Q: The target is FlgB, a flagellar basal body rod protein from a Planctomycetota bacterium, and the binder is a nanobody; each chain is numbered sequentially.
Target sequence: MNISLTAADNITEVLSKILEFTERRRALITQNIMNVNTPGYEPKDMDVTEFADLMAQAISEHIYSQRLLLCDGKHVHFGREGSFETTSLIDERAAELLATDSREYLRYQTAKLSENLLNSHVAAGLLDRREMRDAPPRYF
Starting binder: QVQLQESGGGLVQAGGSLRLSCAASGNISRFMGMGWYRQAPGKEREFVAGIVILTTEYADSVKGRFTISRDNAKNTVYLQMNSLKPEDTAVYYCAARGWGKLGAYWGQGTQVTVSS

Modelled complex:
């Protein structure tokens, strides 16, 4: 059970997990792009829907009880003492695109990379504001 | 598909108050952030207030006068606007940013008019 000591620590923990998730995902998507011409390559991604659901649960519990509850899923494990483990999955849609239309494959991967980078920048900006009170980040 | 519906706009005297509501068609805990933008005639849409990952943010022009809040059970975000000024006259838009989505979902807007 991953219970944080304070509400401020809870928010920092959530933001840190988002940063860690987005960094791992960036590496996978980058690998997918770099291997567009690699025979037999199977593109991978992370379970974004599961991660989002687990984060939404954690945020809801924090609002309700001021406690942070990070539950494990099939492909996302928070572990004890703040450990964080993820399992990559074959991206079946990407695999179909890679086999049939490499231009659309690259558009698909690039869109995911842009999405992921924005999520990372939002989380990083919020962490910076909590520590340094810098200029407001762009949210939308 | 997420739909956002604003309500609560209207005509009010300077110094008065209004409360805007934004009802979402889905579970708002799915969003990384929700908030309000406004657009006055002839001006660009500007940020007003938002809740992003448990953090509230306000434009400098509304700090201390406006308060954003949410009710997850009702899938609704509120903007309490106090000490209204003619400069606050604008169409107010609700916006939401989902996990993993580029851009934002937008409501149709609600008119706020502050008379002197």
């Amino acid at each position: 059970m991953n219970i944080s000591l304070t509400a401020a620590d809870n928010i920092t923990e959530v933001l840190s997990k988002i940063l860690e998730f987005t960094e791992r995902r960036r590496a996978l998507i980058t690998q997918n792009i770099m291997n567009v011409n690699t025979p037999g390559y199977e593109p991978k991604d992370m379970d974004v829907t599961e991660f989002a659901d687990l984060m939404a649960q954690a945020i809801s519990e924090h609002i309700y009880s001021q406690r942070l509850l990070l539950c494990d899923g099939k492909h996302v494990h928070f572990g004890r003492e703040g450990s964080f483990e993820t399992t990559s999955l074959i991206d079946e849609r990407a695999a179909e695109l890679l086999a049939t239309d490499s231009r659309e494959y690259l558009r698909y991967q690039t869109a995911k990379l842009s999405e992921n980078l924005l999520n990372s920048h939002v989380a990083a900006g919020l962490l910076d504001r909590r520590e340094m009170r810098d200029a407001p980040p762009r949210y939308f | 598909q997420v739909q956002l519906q604003e309500s609560g706009g209207g005509l009010v005297q300077a110094g008065g108050s209004l409360r805007l509501s934004c009802a979402a068609s889905g579970n708002i805990s799915r969003f990384m952030g929700m908030g309000w933008y406004r657009q006055a005639p002839g001006k660009e849409r500007e940020f007003v207030a938002g809740i992003v990952i448990l953090t509230t943010e306000y434009a400098d022009s509304v700090k201390g006068r406006f308060t954003i809040s949410r009710d997850n059970a009702k899938n609704t975000v509120y903007l309490q606007m106090n000490s209204l000024k003619p400069e606050d006259t604008a169409v107010y838009y609700c916006a939401a940013r989902g996990w993993g989505k580029l851009g934002a979902y937008w409501g149709q807007g609600t008119q706020v008019t502050v008379s002197s």
Structures and rankings alike are computed, not measured: a variant rises or falls with how well a structure prediction model scores its interface. The first variant is Gly35→Leu + Leu102→Phe, in CDR1 and CDR3. How does it compare with the start?

A: It scores level with the start, which remains the current lead. Before the change, the binder's Gly35 only grazes the target's Phe140, while Leu102 packs against the target's Ser114 and Glu115. Neither new side chain is placed with confidence, so the contacts cannot explain the result.

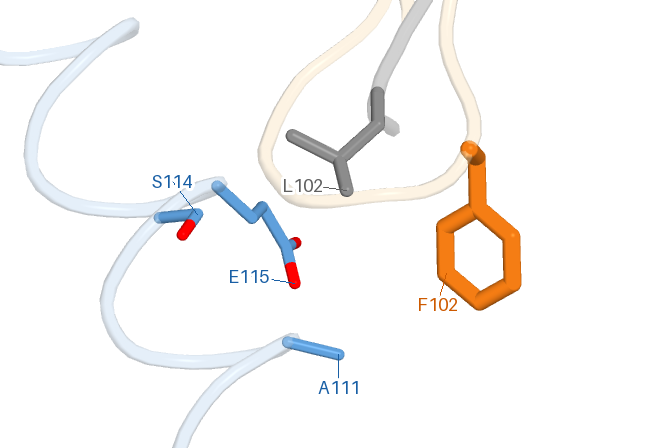
Leu102→Phe, laid onto the earlier pose, with the old side chain gray, the new one orange and the target's Ala111, Ser114 and Glu115 blue. In every panel, a dashed line is a polar contact in that particular model; some don't hold up in repeat predictions, and the text doesn't count them.

Q: What does Gly100→Phe do, in CDR3?

A: It ranks far better and becomes the current lead. Gly100 has no side chain and makes only slight contact with the target's Glu115 and Asn119. Phe100 packs against the target's Phe21, Thr22, Val48, Phe51 and Asn119. The likely reason is that a large aromatic ring suits this mostly nonpolar patch. Nearby, the binder's Trp99 also gains packing on the target's Ile59.

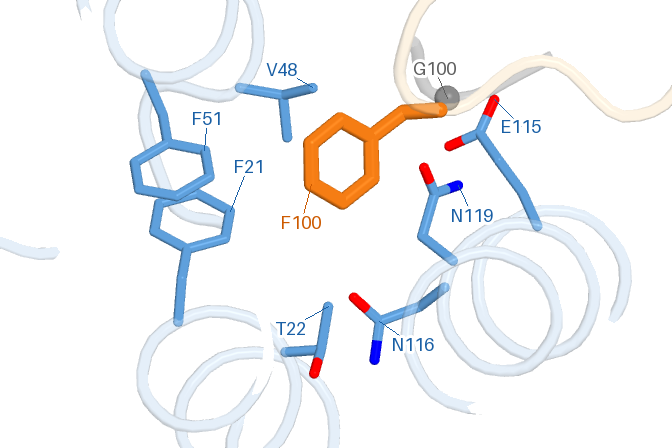
Gly100→Phe beside the target's Phe21, Thr22, Val48, Phe51, Glu115, Asn116 and Asn119.

Q: Next is Met34→Ile + Ala104→Ile, in CDR1 and CDR3. Where does it rank?

A: The modelled interface improves, and both replacements are carried forward. Their own contacts don't show why: residue 34 touches the target's Phe140 only lightly before and after, and residue 104 goes from packing on Phe140 to a light touch. Elsewhere, the binder's Ser29 gains packing on the target's Ile59 and a hydrogen bond to Ser60, though some CDR2 packing is lost. The pair can't be separated.

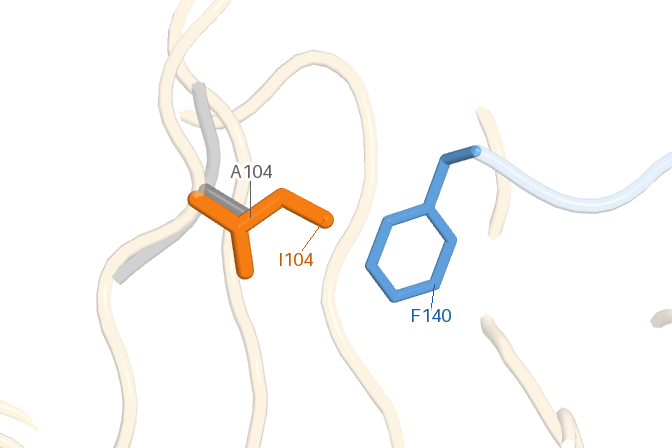
Ala104→Ile near the target's Phe140.

Q: And Arg97→Tyr + Ile104→Glu, both in CDR3?

A: This variant is predicted to bind far more weakly, so the current lead stays. Arg97 packs on the target's Leu118 and Phe140; Tyr97 keeps only Phe140. Glu104 finds no steady partner on the target. A charged side chain probably sits poorly near nonpolar Phe140, but either replacement could be responsible.

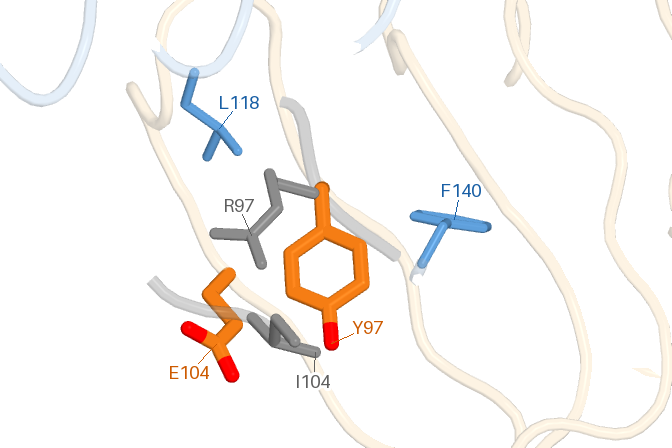
Arg97→Tyr and Ile104→Glu near the target's Leu118 and Phe140.

Q: What about Met32→Leu + Glu57→Ile, in CDR1 and CDR2?

A: It scores above the current lead and replaces it. That is surprising from the contacts. Glu57 has a salt bridge to the target's Arg129 and a hydrogen bond to the backbone of Arg138, while Ile57 only brushes Leu126 and Pro137. Leu32 keeps Met32's packing on the target's Val122 but loses Phe140. The binder's Leu54 and Thr55 regain packing on the target's Ile63 and Leu126, a modest gain that doesn't clearly account for the result.

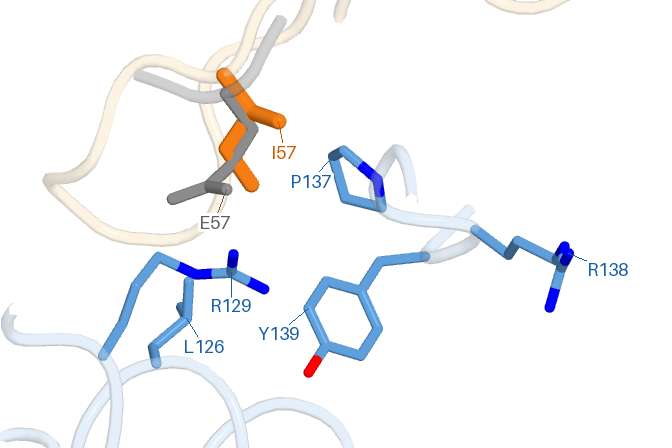
Glu57→Ile beside the target's Leu126, Arg129, Pro137, Arg138 and Tyr139.

Q: Does Thr55→Val, in CDR2, change the ranking?

A: Not noticeably, and the current lead stays. Thr55 and Val55 both pack on the target's Leu126. The two side chains are close in size, which may be why the swap is neutral, even though the binder's Ile57 gains packing on the target's Tyr139.

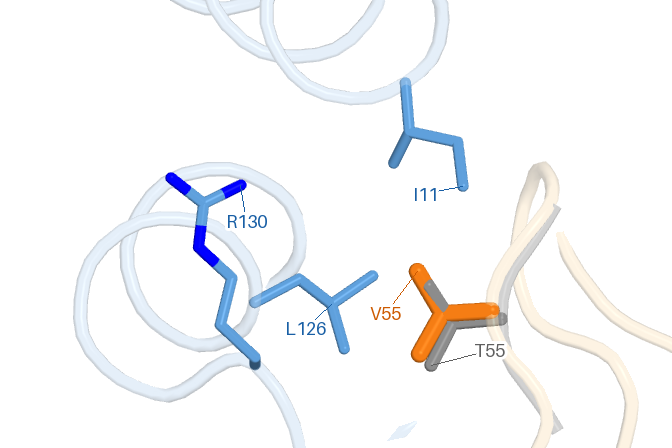
Thr55→Val near the target's Ile11, Leu126 and Arg130.

Q: How does Phe100→Tyr fare, at the CDR3 position filled earlier?

A: It ranks far worse, and Phe100 is kept. The contacts look almost unchanged: Tyr100 still packs on the target's Phe21, Val48, Phe51, Asn116 and Asn119, keeps the backbone hydrogen bond to Asn119, and swaps packing on Thr22 for a hydrogen bond to it. The added hydroxyl is the only difference between the side chains, so its polarity may be unwelcome among these largely nonpolar neighbours.

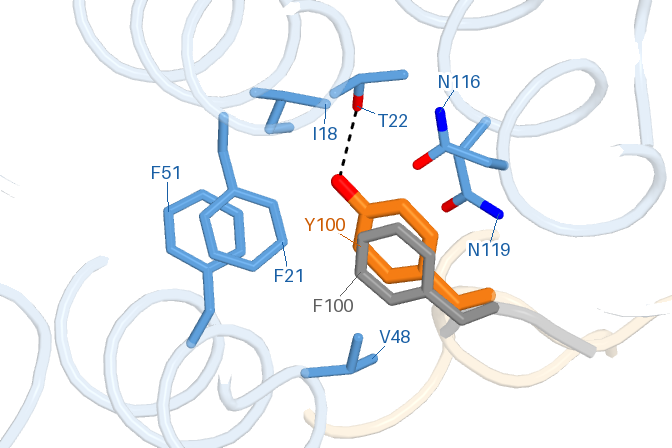
Phe100→Tyr among the target's Ile18, Phe21, Thr22, Val48, Phe51, Asn116 and Asn119.

Q: Asn27→Met, in CDR1?

A: It scores about the same, so the current lead stands. Both Asn27 and Met27 make only slight contact with the target's Ser60. A residue this marginal to the interface probably has little influence on it.

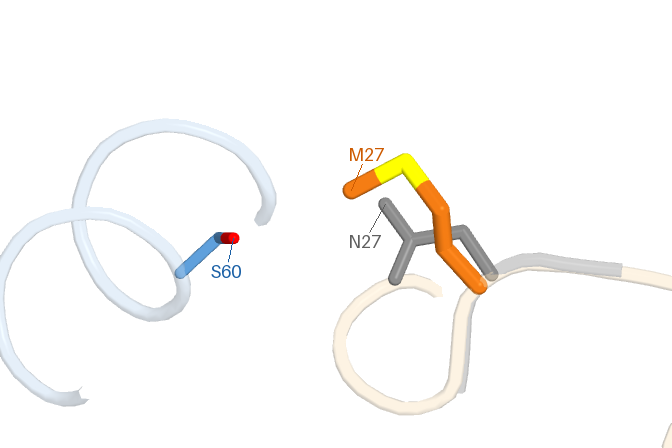
Asn27→Met near the target's Ser60.

Q: And Lys101→Gly + Ile104→Thr, in CDR3?

A: The modelled interface deteriorates, and the current lead holds. There are gains: Gly101 makes a backbone hydrogen bond to the target's Glu115, and the binder's Arg97 forms a salt bridge with that same residue. Against them, Thr104 loses Ile104's light touch on Phe140, Phe100 loses Asn116, and Leu102 loses Ser114 and Glu115. The lost packing may outweigh the new polar contacts, though the two replacements can't be told apart.

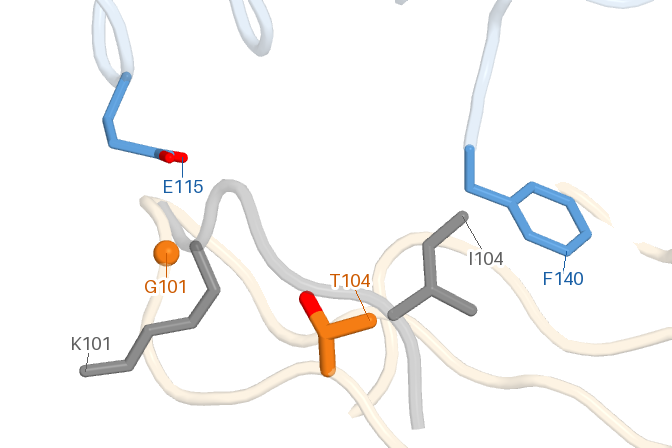
Lys101→Gly and Ile104→Thr near the target's Glu115 and Phe140.

Q: What happens with Leu32→Ile + Gly33→Ser, neighbours in CDR1?

A: This variant scores below the current lead, which stays. Locally it gains contact: Ile32 adds the target's Asn119 to Val122, and Ser33 packs on Phe140, which Gly33 barely meets. However, the binder's Arg30 loses its salt bridge with the target's Asp53. Losing that charge pair may contribute, but which replacement matters is unclear.

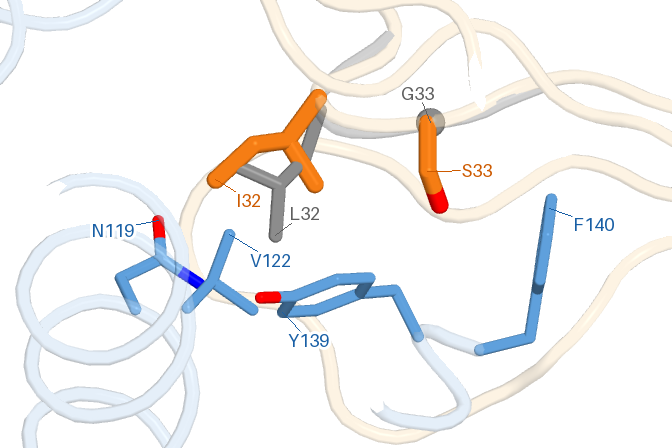
Leu32→Ile and Gly33→Ser near the target's Asn119, Val122, Tyr139 and Phe140.

Q: Ile57→Tyr + Phe100→Ile, in CDR2 and CDR3?

A: It is predicted to bind far more weakly, so the current lead remains. Neither new side chain is placed confidently, leaving no contacts to compare. Losing the aromatic ring at 100 is a plausible cause, but Tyr57 could also share the blame.

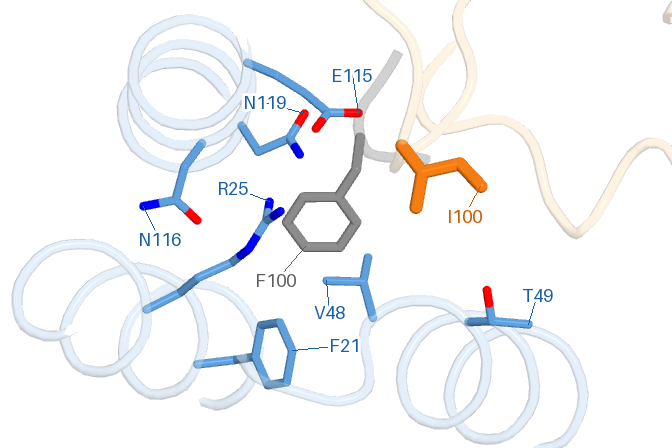
Phe100→Ile near the target's Phe21, Arg25, Val48, Thr49, Glu115, Asn116 and Asn119.

Q: Leu54→Ile, in CDR2?

A: There is no meaningful change, and Leu54 stays. Leu54 packs on the target's Ile11, Ile59, His62 and Ile63; Ile54 keeps the first three and trades Ile63 for Val14. Two nonpolar side chains of equal size seem interchangeable here.

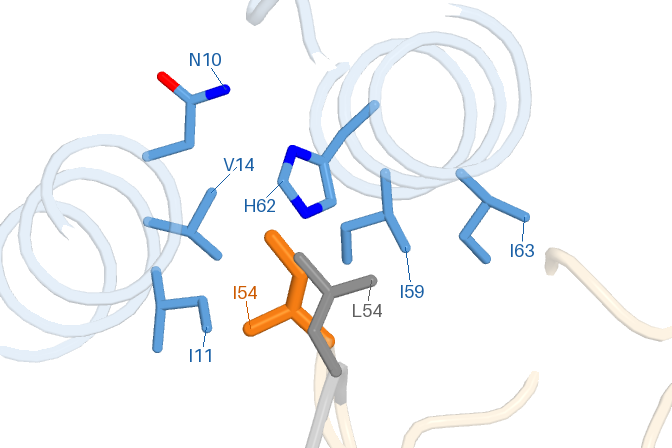
Leu54→Ile among the target's Asn10, Ile11, Val14, Ile59, His62 and Ile63.

Q: Gly35→Gln, in CDR1?

A: It ranks worse, and Gly35 is kept. Gly35 barely touches the target's Phe140, and Gln35 makes no steady contact at all. The longer polar side chain apparently adds bulk without a partner on the target.

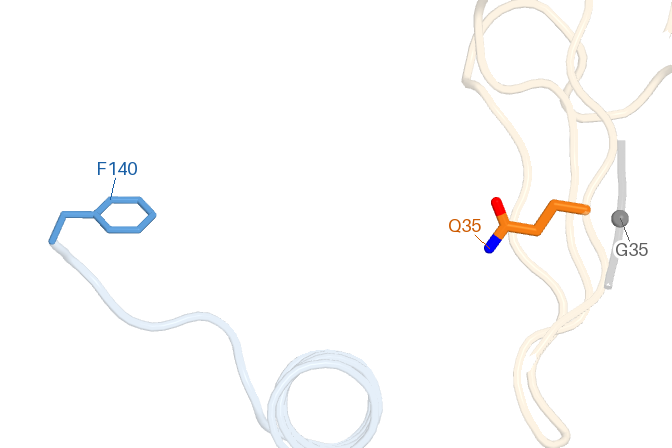
Gly35→Gln near the target's Phe140.

Q: Arg97→Tyr returns, now as Arg97→Tyr + Ile104→Leu. Does the new partner alter the picture?

A: No, the variant still scores far below the current lead, which stays. This time Tyr97 keeps the target's Leu118 but loses Phe140, and Leu104 has no steady contact. The binder's Phe100 and Leu102 also lose packing, on Asn116 and Leu118. Tyr97 is common to both losing pairs, and it lacks arginine's positive charge, so it is a reasonable suspect, though never tested alone.

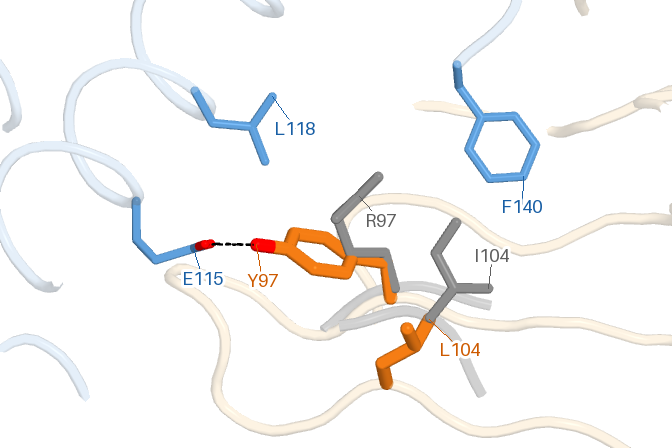
Arg97→Tyr and Ile104→Leu near the target's Glu115, Leu118 and Phe140.

Q: Ser29→Glu + Leu54→Phe, in CDR1 and CDR2?

A: The modelled interface deteriorates, so neither is adopted. Glu29 keeps the hydrogen bond to the target's Ser60 but gives up Ser29's packing on Ala56 and Ile59. Phe54 gains Val14 and loses Ile63, which the binder's Arg70 loses too. A charge beside nonpolar Ala56 and Ile59 may be unfavourable, but Phe54 could equally contribute.

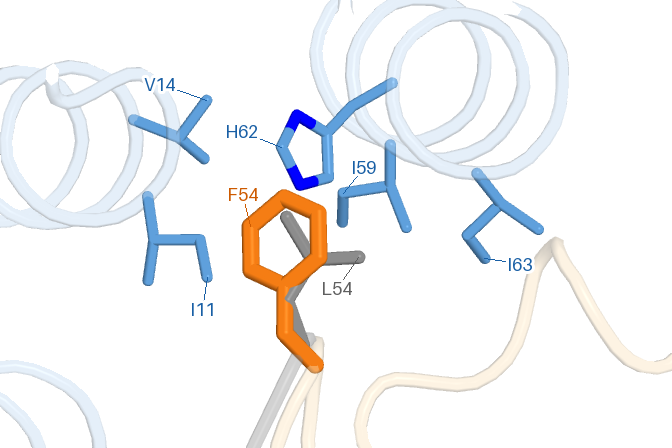
Leu54→Phe among the target's Ile11, Val14, Ile59, His62 and Ile63.

Q: Ile57→Leu, in CDR2?

A: It ranks level with the current lead, which is unchanged. Ile57 lightly touches the target's Leu126 and Pro137, whereas Leu57 packs on Arg129. Both are nonpolar and the same size, which fits the neutral result.

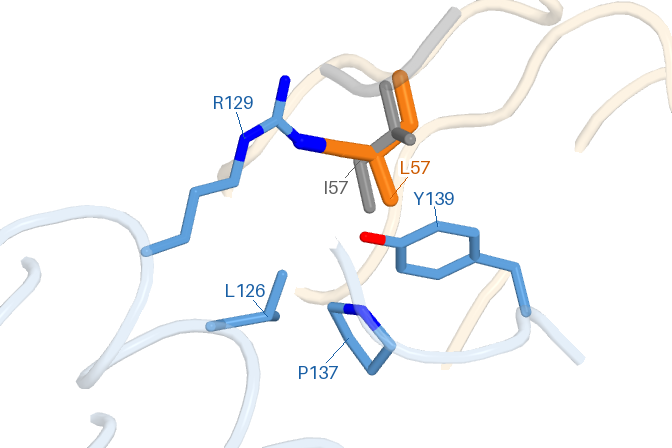
Ile57→Leu near the target's Leu126, Arg129, Pro137 and Tyr139.

Q: Phe100→Leu + Leu102→Ile, in CDR3?

A: It falls far below the current lead, which stays. Leu100 holds the target's Val48, Phe51 and Asn119 and adds Ala52, but loses Phe21, Thr22, Asn116 and the backbone hydrogen bond to Asn119. Ile102 keeps Glu115 and Leu118 but not Ser114. The smaller, non-aromatic side chain at 100 probably fills the patch less well, though Ile102 may add to the loss.

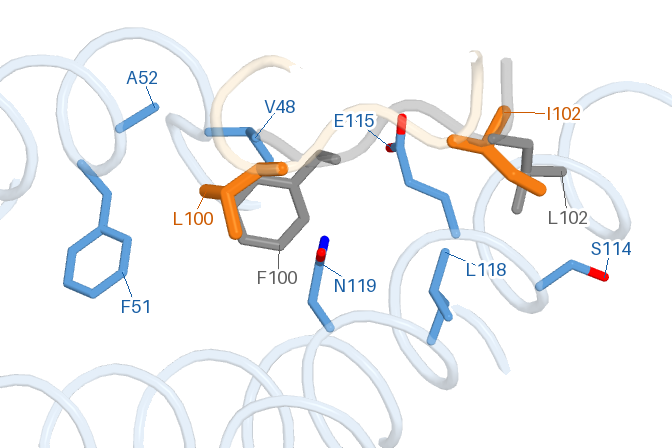
Phe100→Leu and Leu102→Ile near the target's Val48, Phe51, Ala52, Ser114, Glu115, Leu118 and Asn119.

Q: Val52→Leu + Arg97→Asn, in CDR2 and CDR3?

A: It ranks worse, and neither is kept. Val52 packs on the target's Leu126 and Phe140; Leu52 moves to Val122 instead. Arg97 packs on Leu118 and Phe140, while Asn97 barely reaches Leu118. Asparagine is shorter and uncharged, which may explain its lost contact, but the pair leaves the blame shared.

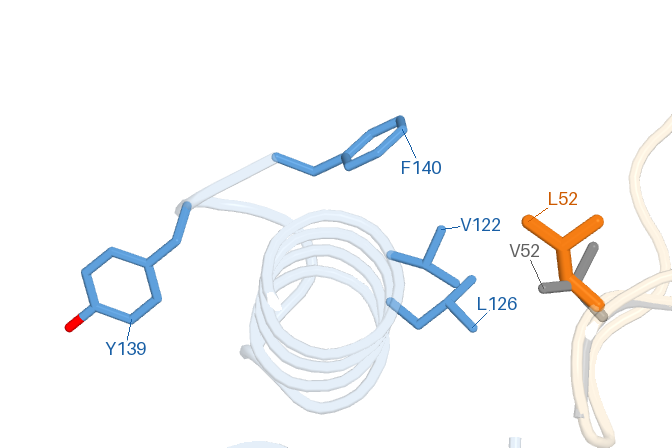
Val52→Leu near the target's Val122, Leu126, Tyr139 and Phe140.

Q: Which design leads overall, then?

A: The one carrying Met32→Leu, Met34→Ile, Glu57→Ile, Gly100→Phe and Ala104→Ile. It ranks far better than the start, and its interface is predicted with confidence.
Final binder: QVQLQESGGGLVQAGGSLRLSCAASGNISRFLGIGWYRQAPGKEREFVAGIVILTTIYADSVKGRFTISRDNAKNTVYLQMNSLKPEDTAVYYCAARGWFKLGIYWGQGTQVTVSS

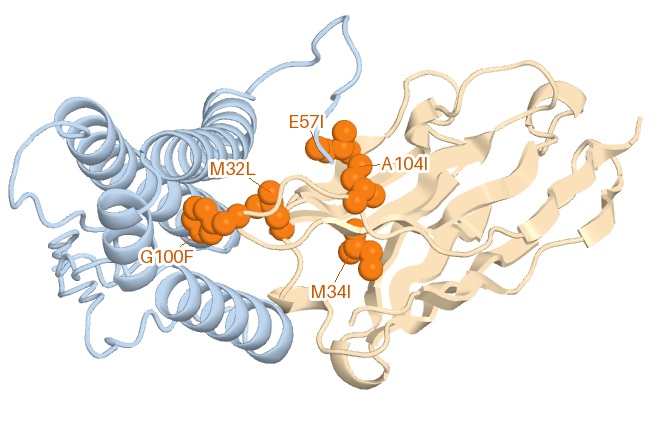
The whole final complex, with the target pale blue, the binder pale orange and the side chains that differ from the start as orange spheres.

Q: What does this target want from a binder?

A: Above all, the predictions favor phenylalanine at 100, against the target's Phe21, Val48 and Phe51. Glycine and tyrosine each score far lower in single swaps, and the pairs bringing isoleucine or leucine also fall far behind. Arginine is the safest choice at 97, by the target's Leu118 and Phe140: every variant with tyrosine or asparagine there loses, though always alongside another replacement.

CDR2 calls for modest nonpolar side chains. Leucine or isoleucine serves equally at 54 and at 57, and threonine or valine at 55. Phenylalanine at 54 and tyrosine at 57 appear only in losing pairs, so they are doubtful rather than excluded. Trp99, Ile53 and Arg30 make substantial modelled contacts but were never varied, so keeping them is simply prudent.

At 35, avoid glutamine; leucine there, paired with Phe102, made no difference, so size alone isn't clearly the problem. At 104, isoleucine is the choice to keep, since glutamate, threonine and leucine all came in losing pairs. More broadly, be wary of adding polar groups or charge beside the nonpolar patches, and don't judge by contact counts alone: Tyr100 keeps nearly all its contacts and still ranks far worse, while Ile57 arrives in an improved pair despite giving up a salt bridge.